# A minibinder for a GreA/GreB-type protein

The target was a protein from Candidatus Falkowbacteria containing a transcription elongation factor GreA/GreB C-terminal domain, and the sequence used may represent just one domain.

Target sequence: MNLIEEKEKLIEQLSAILDSKEKEAKKNSKIAQNMANEAEGAMISRYDTFKEEGQYLAGGLKKRHEEIKSQIMVFNKIKNTSLKVNEKVELFSIVNVEFNDGTIEQYFICLVLSGEKVNGKTIISLNTPLGKLLLGKKEGDEFVLKIQNKVREGEIVEIK

The site lay mainly on the target's helices, where a hydrophobic surface was bordered by charged side chains. A 93-residue minibinder met it with its third and fourth helices.

Starting binder: MSRSEPSSEELRRRIRSLKERFREIAPGSSPEFREEFLAIFEQAEEGGDLLPVIAAAMRVLVRGGPELSPEQRKAFFAMLRQQLEEEERREDF

Structure prediction before any mutation:
Amino acid sequence: MNLIEEKEKLIEQLSAILDSKEKEAKKNSKIAQNMANEAEGAMISRYDTFKEEGQYLAGGLKKRHEEIKSQIMVFNKIKNTSLKVNEKVELFSIVNVEFNDGTIEQYFICLVLSGEKVNGKTIISLNTPLGKLLLGKKEGDEFVLKIQNKVREGEIVEIK
Amino acid sequence: MSRSEPSSEELRRRIRSLKERFREIAPGSSPEFREEFLAIFEQAEEGGDLLPVIAAAMRVLVRGGPELSPEQRKAFFAMLRQQLEEEERREDF
């Protein structure tokens, strides 16, 4: 499989993952809302904390569903971008990094699903701290990633 | 630091922790209620997704509420709320 075909397959897989996540988040949000409504009707006079807590939890699951829908909207805007072999870290680059502990990681650069693992690659969204740190870098460039109180040093060993 | 989707292994660990906390919150609950709730955790642990746990747990709490005292229900809602807030802090906004 050539590189462009590999990227096309990744994009198709990310689309499928987003659709699956949206369906599950929609279902969970509906269940939570139905339970919040049921708790309100059945238990208003005896156990008023159910109403408040149920509404809070249902709101959170609804927020998650809305977030996934937002990611789908973003992805739909970019998924038809012309693919190429990239020479710098940018949208749809595949980036191989080596950290100073000898760990090698492979990233696929996107705008959604940061952290998702697909075909041995970790999806890195450009709107995250790591994505912003890597954006525009080239092969051989070094970077410092600070996570909580831990520092990791890395080098970009390949971009394609 | 990337605000990323949690790994399945990380989610399984969190779900196991919720199971342990559930046992602390509802000692003496009926075997039927306990079995139903543990099944929710087991299914979610296998799937590696926390949000279905929250949705399913709400169903059990609403329909199985008489099985728990008001204090136990409050503690359990607090547990679920903490997990939801933890997810929101992990996500980009």

All structures and outcomes here were computed rather than measured, so the predicted effects on binding may be mistaken. Every mutant was made from the current lead and compared with it, beginning with the starting binder.

## The amino terminus and helix 4

We began with Glu5→Gln + Phe77→Ile. The binder's Glu5 formed salt bridges with the target's Lys21 and Arg64 and a backbone hydrogen bond with Ser114, while Phe77 rested on the target's Phe50, Glu53 and Leu57. With these substitutions, predicted recognition deteriorated sharply, and no reliable binding arrangement emerged. Losing either the charge or the broad aromatic ring could have been responsible.

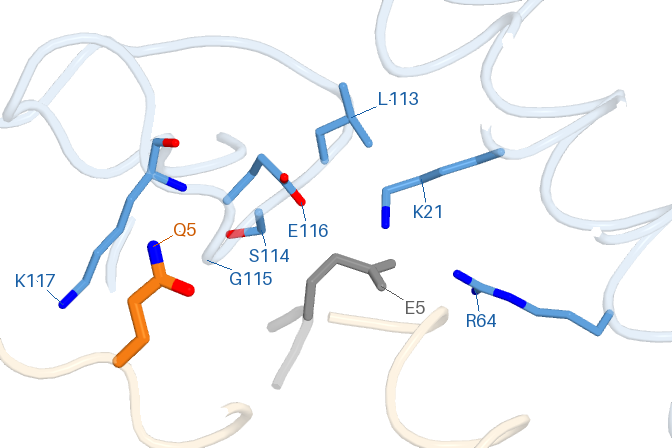
Glu5→Gln near the target's Lys21, Arg64 and Ser114, with the old side chain gray, the new one orange and target residues blue. Here and below, any dashes link polar atoms that lie close in one sampled model; some don't hold up in repeat predictions, and the text doesn't count them.

Next came Ser4→Leu + Leu84→Ala. Ser4 only grazed the target's Ser114 and Gly115, whereas Leu84 lay against its Tyr56, Leu57 and Gly60. The pair produced much looser predicted binding, with no dependable placement. Glycine leaves room on a helix surface for a partner's side chain, and alanine may have been too short to fill it, although Leu4 could also have contributed.

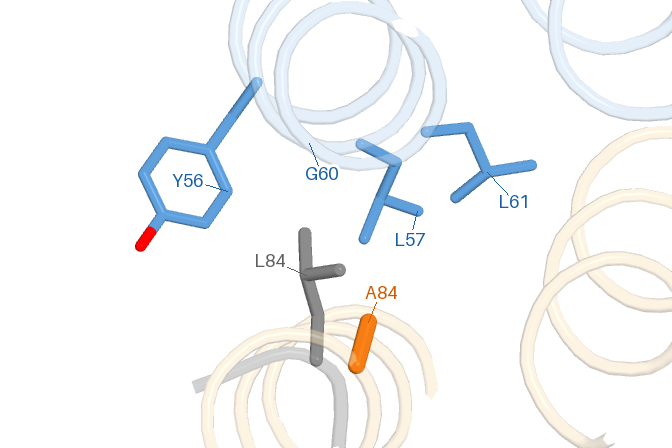
Leu84→Ala beside the target's Tyr56, Leu57, Gly60 and Leu61.

In Arg3→His + Leu80→Gln + Glu91→Asp, the old Arg3 brushed the target's Ser114, Leu80 covered its Leu57, and Glu91 had no consistent partner. The modelled interface became far weaker, and the binder's position was uncertain. Putting a polar amide against Leu57 was a plausible cause, though it was not tested alone.

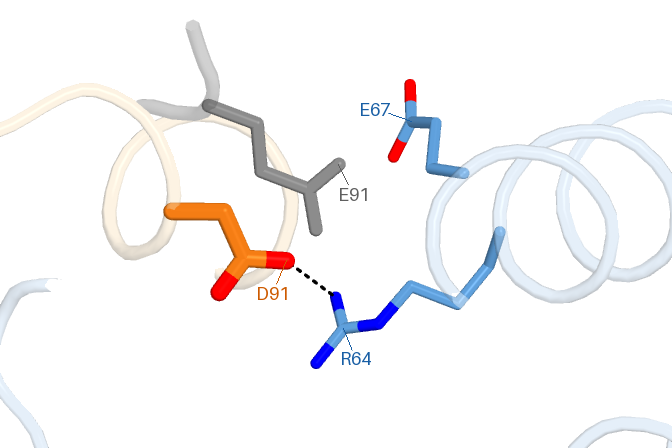
Glu91→Asp with the target's Arg64 and Glu67.

Met1→Ser + Ser2→Asn changed the tip of the chain, where Met1 skimmed the target's Pro129 and Ser2 its Ser114 and Thr128. This mutant gained predicted affinity and became the current lead. Ser1 lay lightly against the target's Glu105 and Lys117, and Asn2 made no lasting contact. Farther along, the binder's Leu51 picked up the target's Leu61 as Ile54 lost it, and Pro52 reached the target's Glu24. The new side chains' own contacts did not explain the gain.

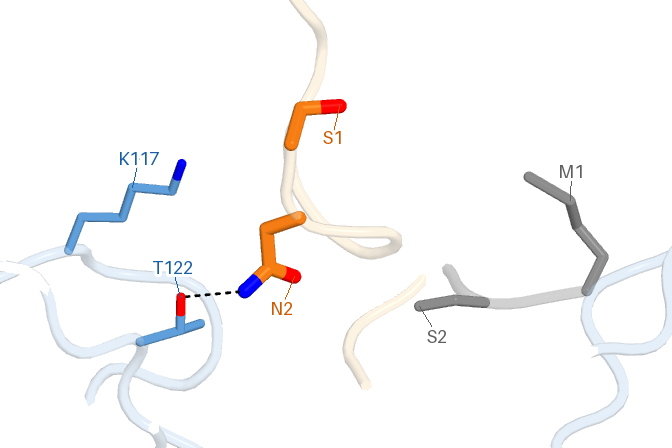
Met1→Ser + Ser2→Asn with the target's Lys117 and Thr122.

## Helices 3 and 4 and the carboxyl tail

We then came to Arg81→His + Glu85→Asp + Glu91→Leu. Arg81 formed a salt bridge with the target's Glu53 and leaned on Tyr56, Glu85 touched and hydrogen-bonded to that same tyrosine, and Glu91 was unengaged. Predicted recognition fell steeply, leaving no trustworthy complex. Histidine is shorter than arginine and usually neutral, and aspartate is shorter than glutamate, so both polar links may have fallen out of reach.

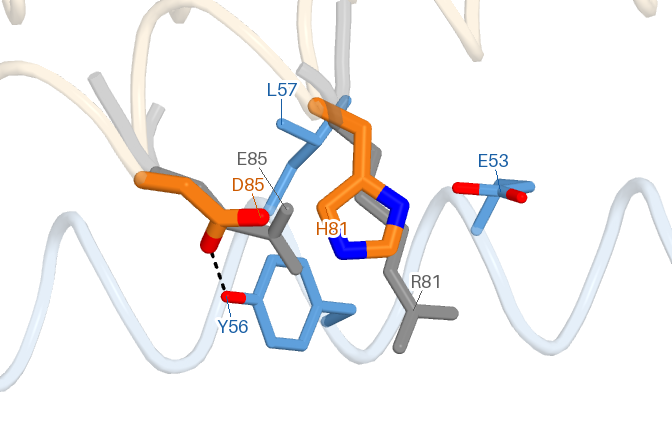
Arg81→His + Glu85→Asp beside the target's Glu53, Tyr56 and Leu57.

Leu51→Pro + Leu84→Met + Phe93→His replaced three hydrophobic contacts. In the lead, Leu51 met the target's Leu61 and Arg64, Leu84 its Tyr56, Leu57 and Gly60, and Phe93 its Ile147. Computed binding was much looser, and the binder could not be placed with confidence. Proline may have disturbed helix 3, but flexible methionine or polar histidine could also have fitted poorly.

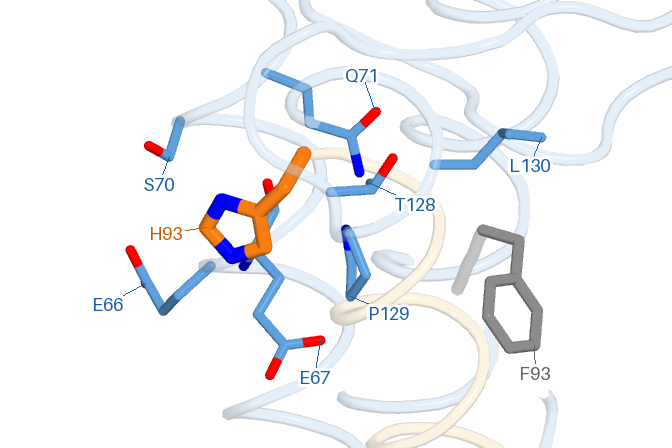
Phe93→His with the target's Glu67, Gln71, Pro129 and Leu130.

With Leu80→Met + Glu85→His + Phe93→Met, the contacts in question were the target's Leu57, Tyr56 and Ile147, respectively. The predicted interface became weaker, and the lead stayed. Met80 still reached Leu57, but His85 only grazed Tyr56 and Met93 skimmed the target's Thr128 and Pro129. The binder also moved, losing contacts with the target's Gly115 and Glu24 and its salt bridge to Glu38. The missing Tyr56 hydrogen bond may have been part of the cost.

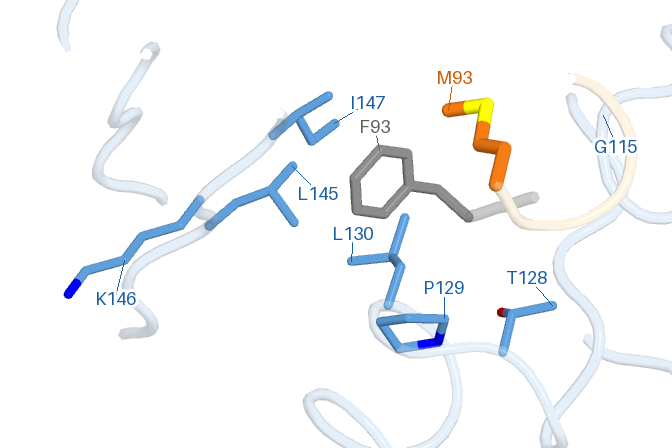
Phe93→Met near the target's Thr128, Pro129 and Ile147.

Ile54→Val + Glu91→Asp shortened two side chains by one carbon each. Ile54 sat against the target's Leu57, and Glu91 had no regular contact. The mutant lost a great deal of predicted affinity and had no convincing bound structure. Since only Ile54 had a steady partner, poorer hydrophobic filling was the likelier explanation, though unproven.

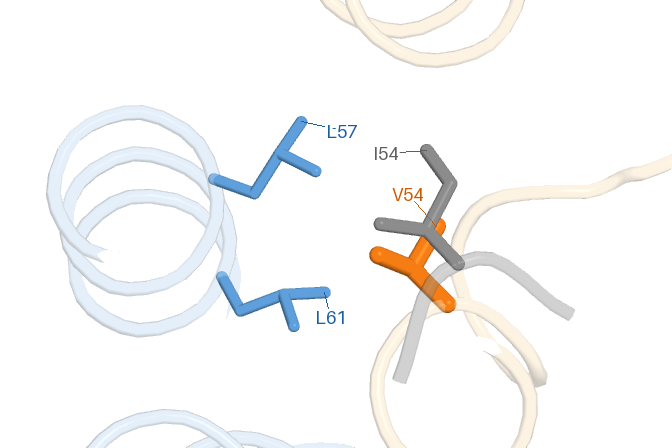
Ile54→Val beside the target's Leu57 and Leu61.

Pro52→His + Met58→Glu + Arg59→Val all lay in helix 3. Pro52 touched the target's Glu24 and Asn28, Met58 nestled among its Ala32, Met35, Gly54 and Leu57, and Arg59 lay along Met35. Predicted recognition worsened drastically, with no reliable docking. Burying glutamate in a nonpolar hollow is costly and probably mattered here, although the other substitutions could have shared the blame.

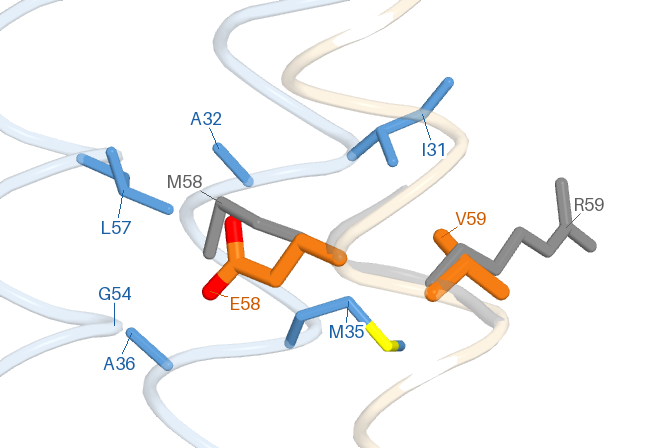
Met58→Glu + Arg59→Val among the target's Ile31, Ala32, Met35, Gly54 and Leu57.

Ala55→Val + Arg63→Lys + Leu84→Phe involved both helices. Ala55 was close to the target's Asn28, Arg63 touched its Met35 and paired with Glu38, and Leu84 occupied the patch around Gly60. Together they produced far looser predicted binding and no well-defined complex. Valine or phenylalanine may have crowded a close fit. Smaller, flexible and larger replacements for Leu84 had now all appeared in poorly faring mutants, though never alone.

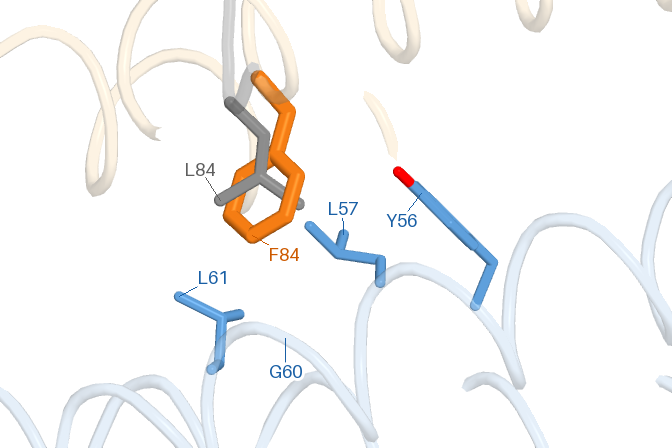
Leu84→Phe facing the target's Tyr56, Leu57, Gly60 and Leu61.

## The margins of the site

Leu51→Tyr was a single substitution at the position facing the target's Leu61 and Arg64. The modelled interface became stronger, making this the current lead. Tyr51 kept both partners, and the binder's Asp49 gained a salt bridge to Arg64. The ring probably offered a broader surface to the leucine and the long arginine side chain. The gain came despite lost contacts from the binder's Glu5, Ile54 and Arg63 to the target's Gly115, Leu57 and Glu38, respectively.

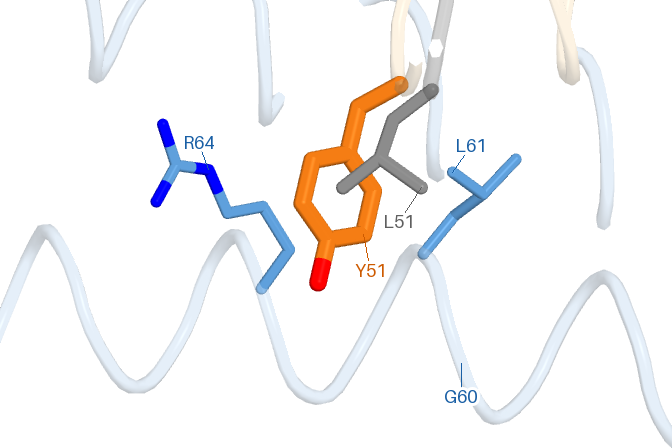
Leu51→Tyr beside the target's Gly60, Leu61 and Arg64.

Pro70→Arg + Glu91→Asp followed. Pro70 had no steady partner, while Glu91 now formed a salt bridge with the target's Arg64, close to the like-charged Glu67. The mutant kept about the same predicted affinity and was not carried forward. Arg70 reached the target's Thr49, Asp91 disengaged, and the binder's Arg63 regained its bridge to Glu38. Tolerance of Asp91 here suggested that its companions had caused the earlier losses, although the lead had since changed.

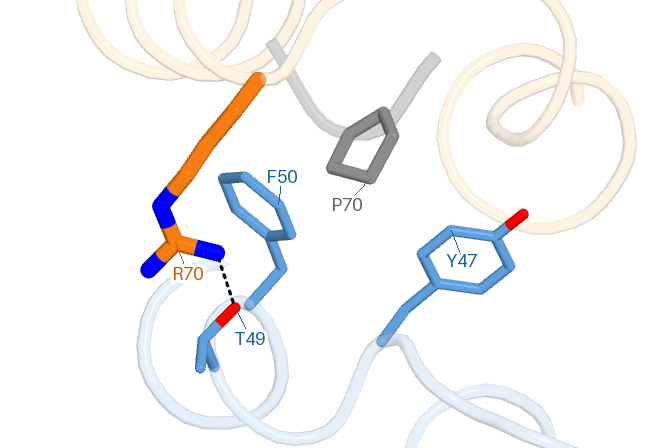
Pro70→Arg near the target's Tyr47, Thr49 and Phe50.

Arg3→Ile altered a residue that held no consistent contact in this lead. Predicted recognition continued essentially unaltered, so Arg3 stayed. The binder shifted and Ile3 settled against the target's Ile147, but a hydrophobic contact from this loop apparently brought no net benefit.

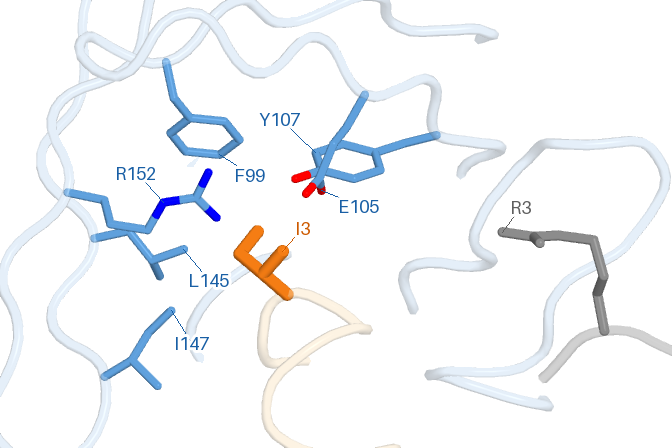
Arg3→Ile with the target's Tyr107, Leu145 and Ile147.

Lys19→Arg lay in helix 1, where the lysine was clear of the target. It produced roughly equivalent predicted binding and was not retained. Arg19 also stayed clear and preserved the charge. The bridge from the binder's Arg63 to the target's Glu38 reappeared, again without an evident advantage.

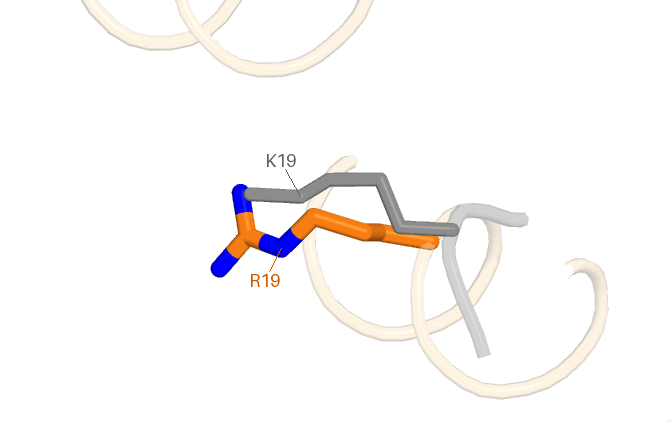
Lys19→Arg, with no target residue close enough to be drawn.

## Helix 3 and the surrounding loops

Glu5→Asp + Arg59→Lys conserved both charges. In this lead, Glu5 only brushed the target's Lys117, and Arg59 lay against its Ile31. The predicted interface became stronger, and both substitutions entered the current lead. Asp5 remained lightly in touch with Lys117, while Lys59 lay on the target's Met35 and the binder's Ala55 gained contact with Ile31. Helix 3 may have seated better, but neither substitution could be credited separately.

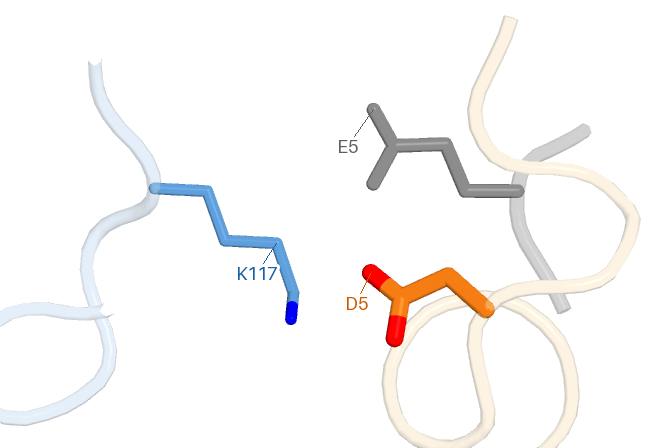
Glu5→Asp near the target's Lys117.

In Leu61→Thr + Arg63→Asp + Glu88→Val, the binder's Leu61 had grazed the target's Phe50, Arg63 had formed a salt bridge with Glu38, and Glu88 had skimmed Gly60 and Lys63. The mutant lost predicted affinity heavily. Thr61 rested on Phe50, but Asp63 and Val88 held no partners. As the binder moved, its Ile54 gained the target's Leu57 and Leu61, while Ala55 lost Ile31 and Val62 lost Ala39 and Phe50. Since earlier designs had managed without the salt bridge, repulsion from Glu38 or disturbed packing seemed likelier than its loss alone.

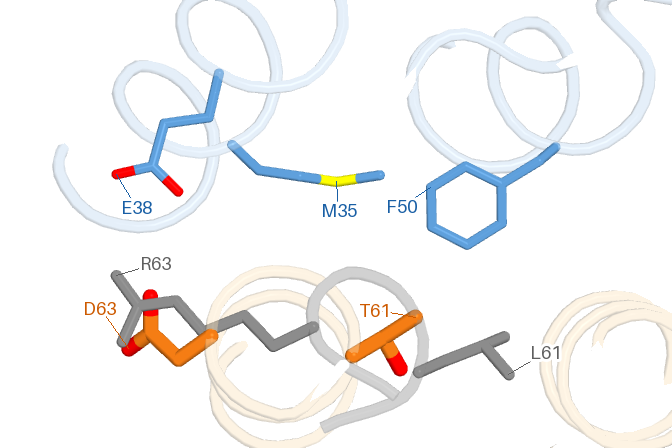
Leu61→Thr + Arg63→Asp near the target's Met35, Glu38 and Phe50.

Gly47→Lys + Ala56→Phe + Asp92→Pro changed three residues that had no steady hold on the target. Predicted recognition improved, and the mutant became the current lead. Lys47 brushed the target's Glu24, and Phe56 remained unengaged. Pro92 settled on the target's Ser114, and the binder's Phe93 now lay against the strand residues Gly115, Thr122 and Ile124. Proline restricts the backbone and may have helped position that ring, though its effect was not isolated.

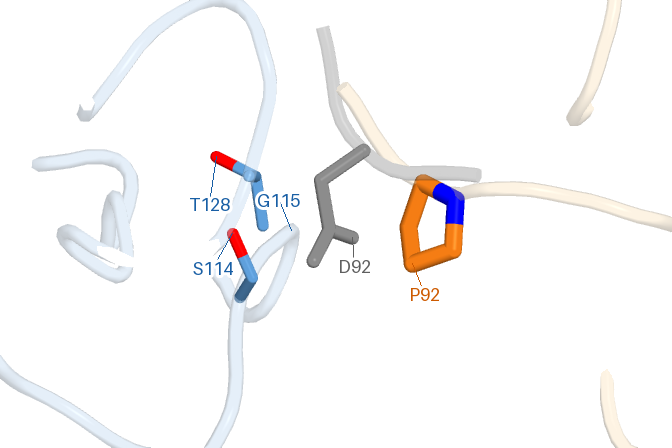
Asp92→Pro beside the target's Ser114, Gly115 and Thr128.

## What the target asked of a binder

That mutant was the best overall, with a confidently modelled interface and much better predicted binding than the start. It carried Met1→Ser + Ser2→Asn + Glu5→Asp + Gly47→Lys + Leu51→Tyr + Ala56→Phe + Arg59→Lys + Asp92→Pro.

Final binder: SNRSDPSSEELRRRIRSLKERFREIAPGSSPEFREEFLAIFEQAEEKGDLYPVIAFAMKVLVRGGPELSPEQRKAFFAMLRQQLEEEERREPF

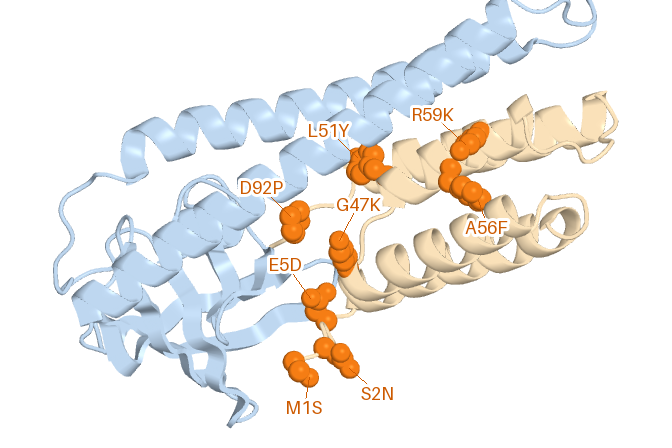
The whole final complex, with the target pale blue, the binder pale orange and side chains that differ from the start as orange spheres.

The predictions favored a closely fitted hydrophobic center. The binder's Met58, Phe77, Leu80 and Leu84 surrounded the target's Leu57, with Ile54 against its Leu61, a small Ala55 beside Asn28 and Ile31, and Val62 on Met35. An aromatic Tyr51 over the target's Leu61 and Arg64 was the only substitution shown to help on its own.

Around that center, they favored long charged side chains: the binder's Arg81 for the target's Glu53, Glu85 for Tyr56, Lys59 along Met35, and Arg63 rather than an acid near Glu38. At the tail, the best design placed Pro92 on the target's Ser114 and aromatic Phe93 on the adjoining strands.

The predictions argued against polar or charged residues in the center, changes in size at binder positions 54, 55, 77 and 84, proline at 51, and shortening of the side chains around the target's Tyr56. Those cautions came from combined substitutions, so each remained an inference about its own position.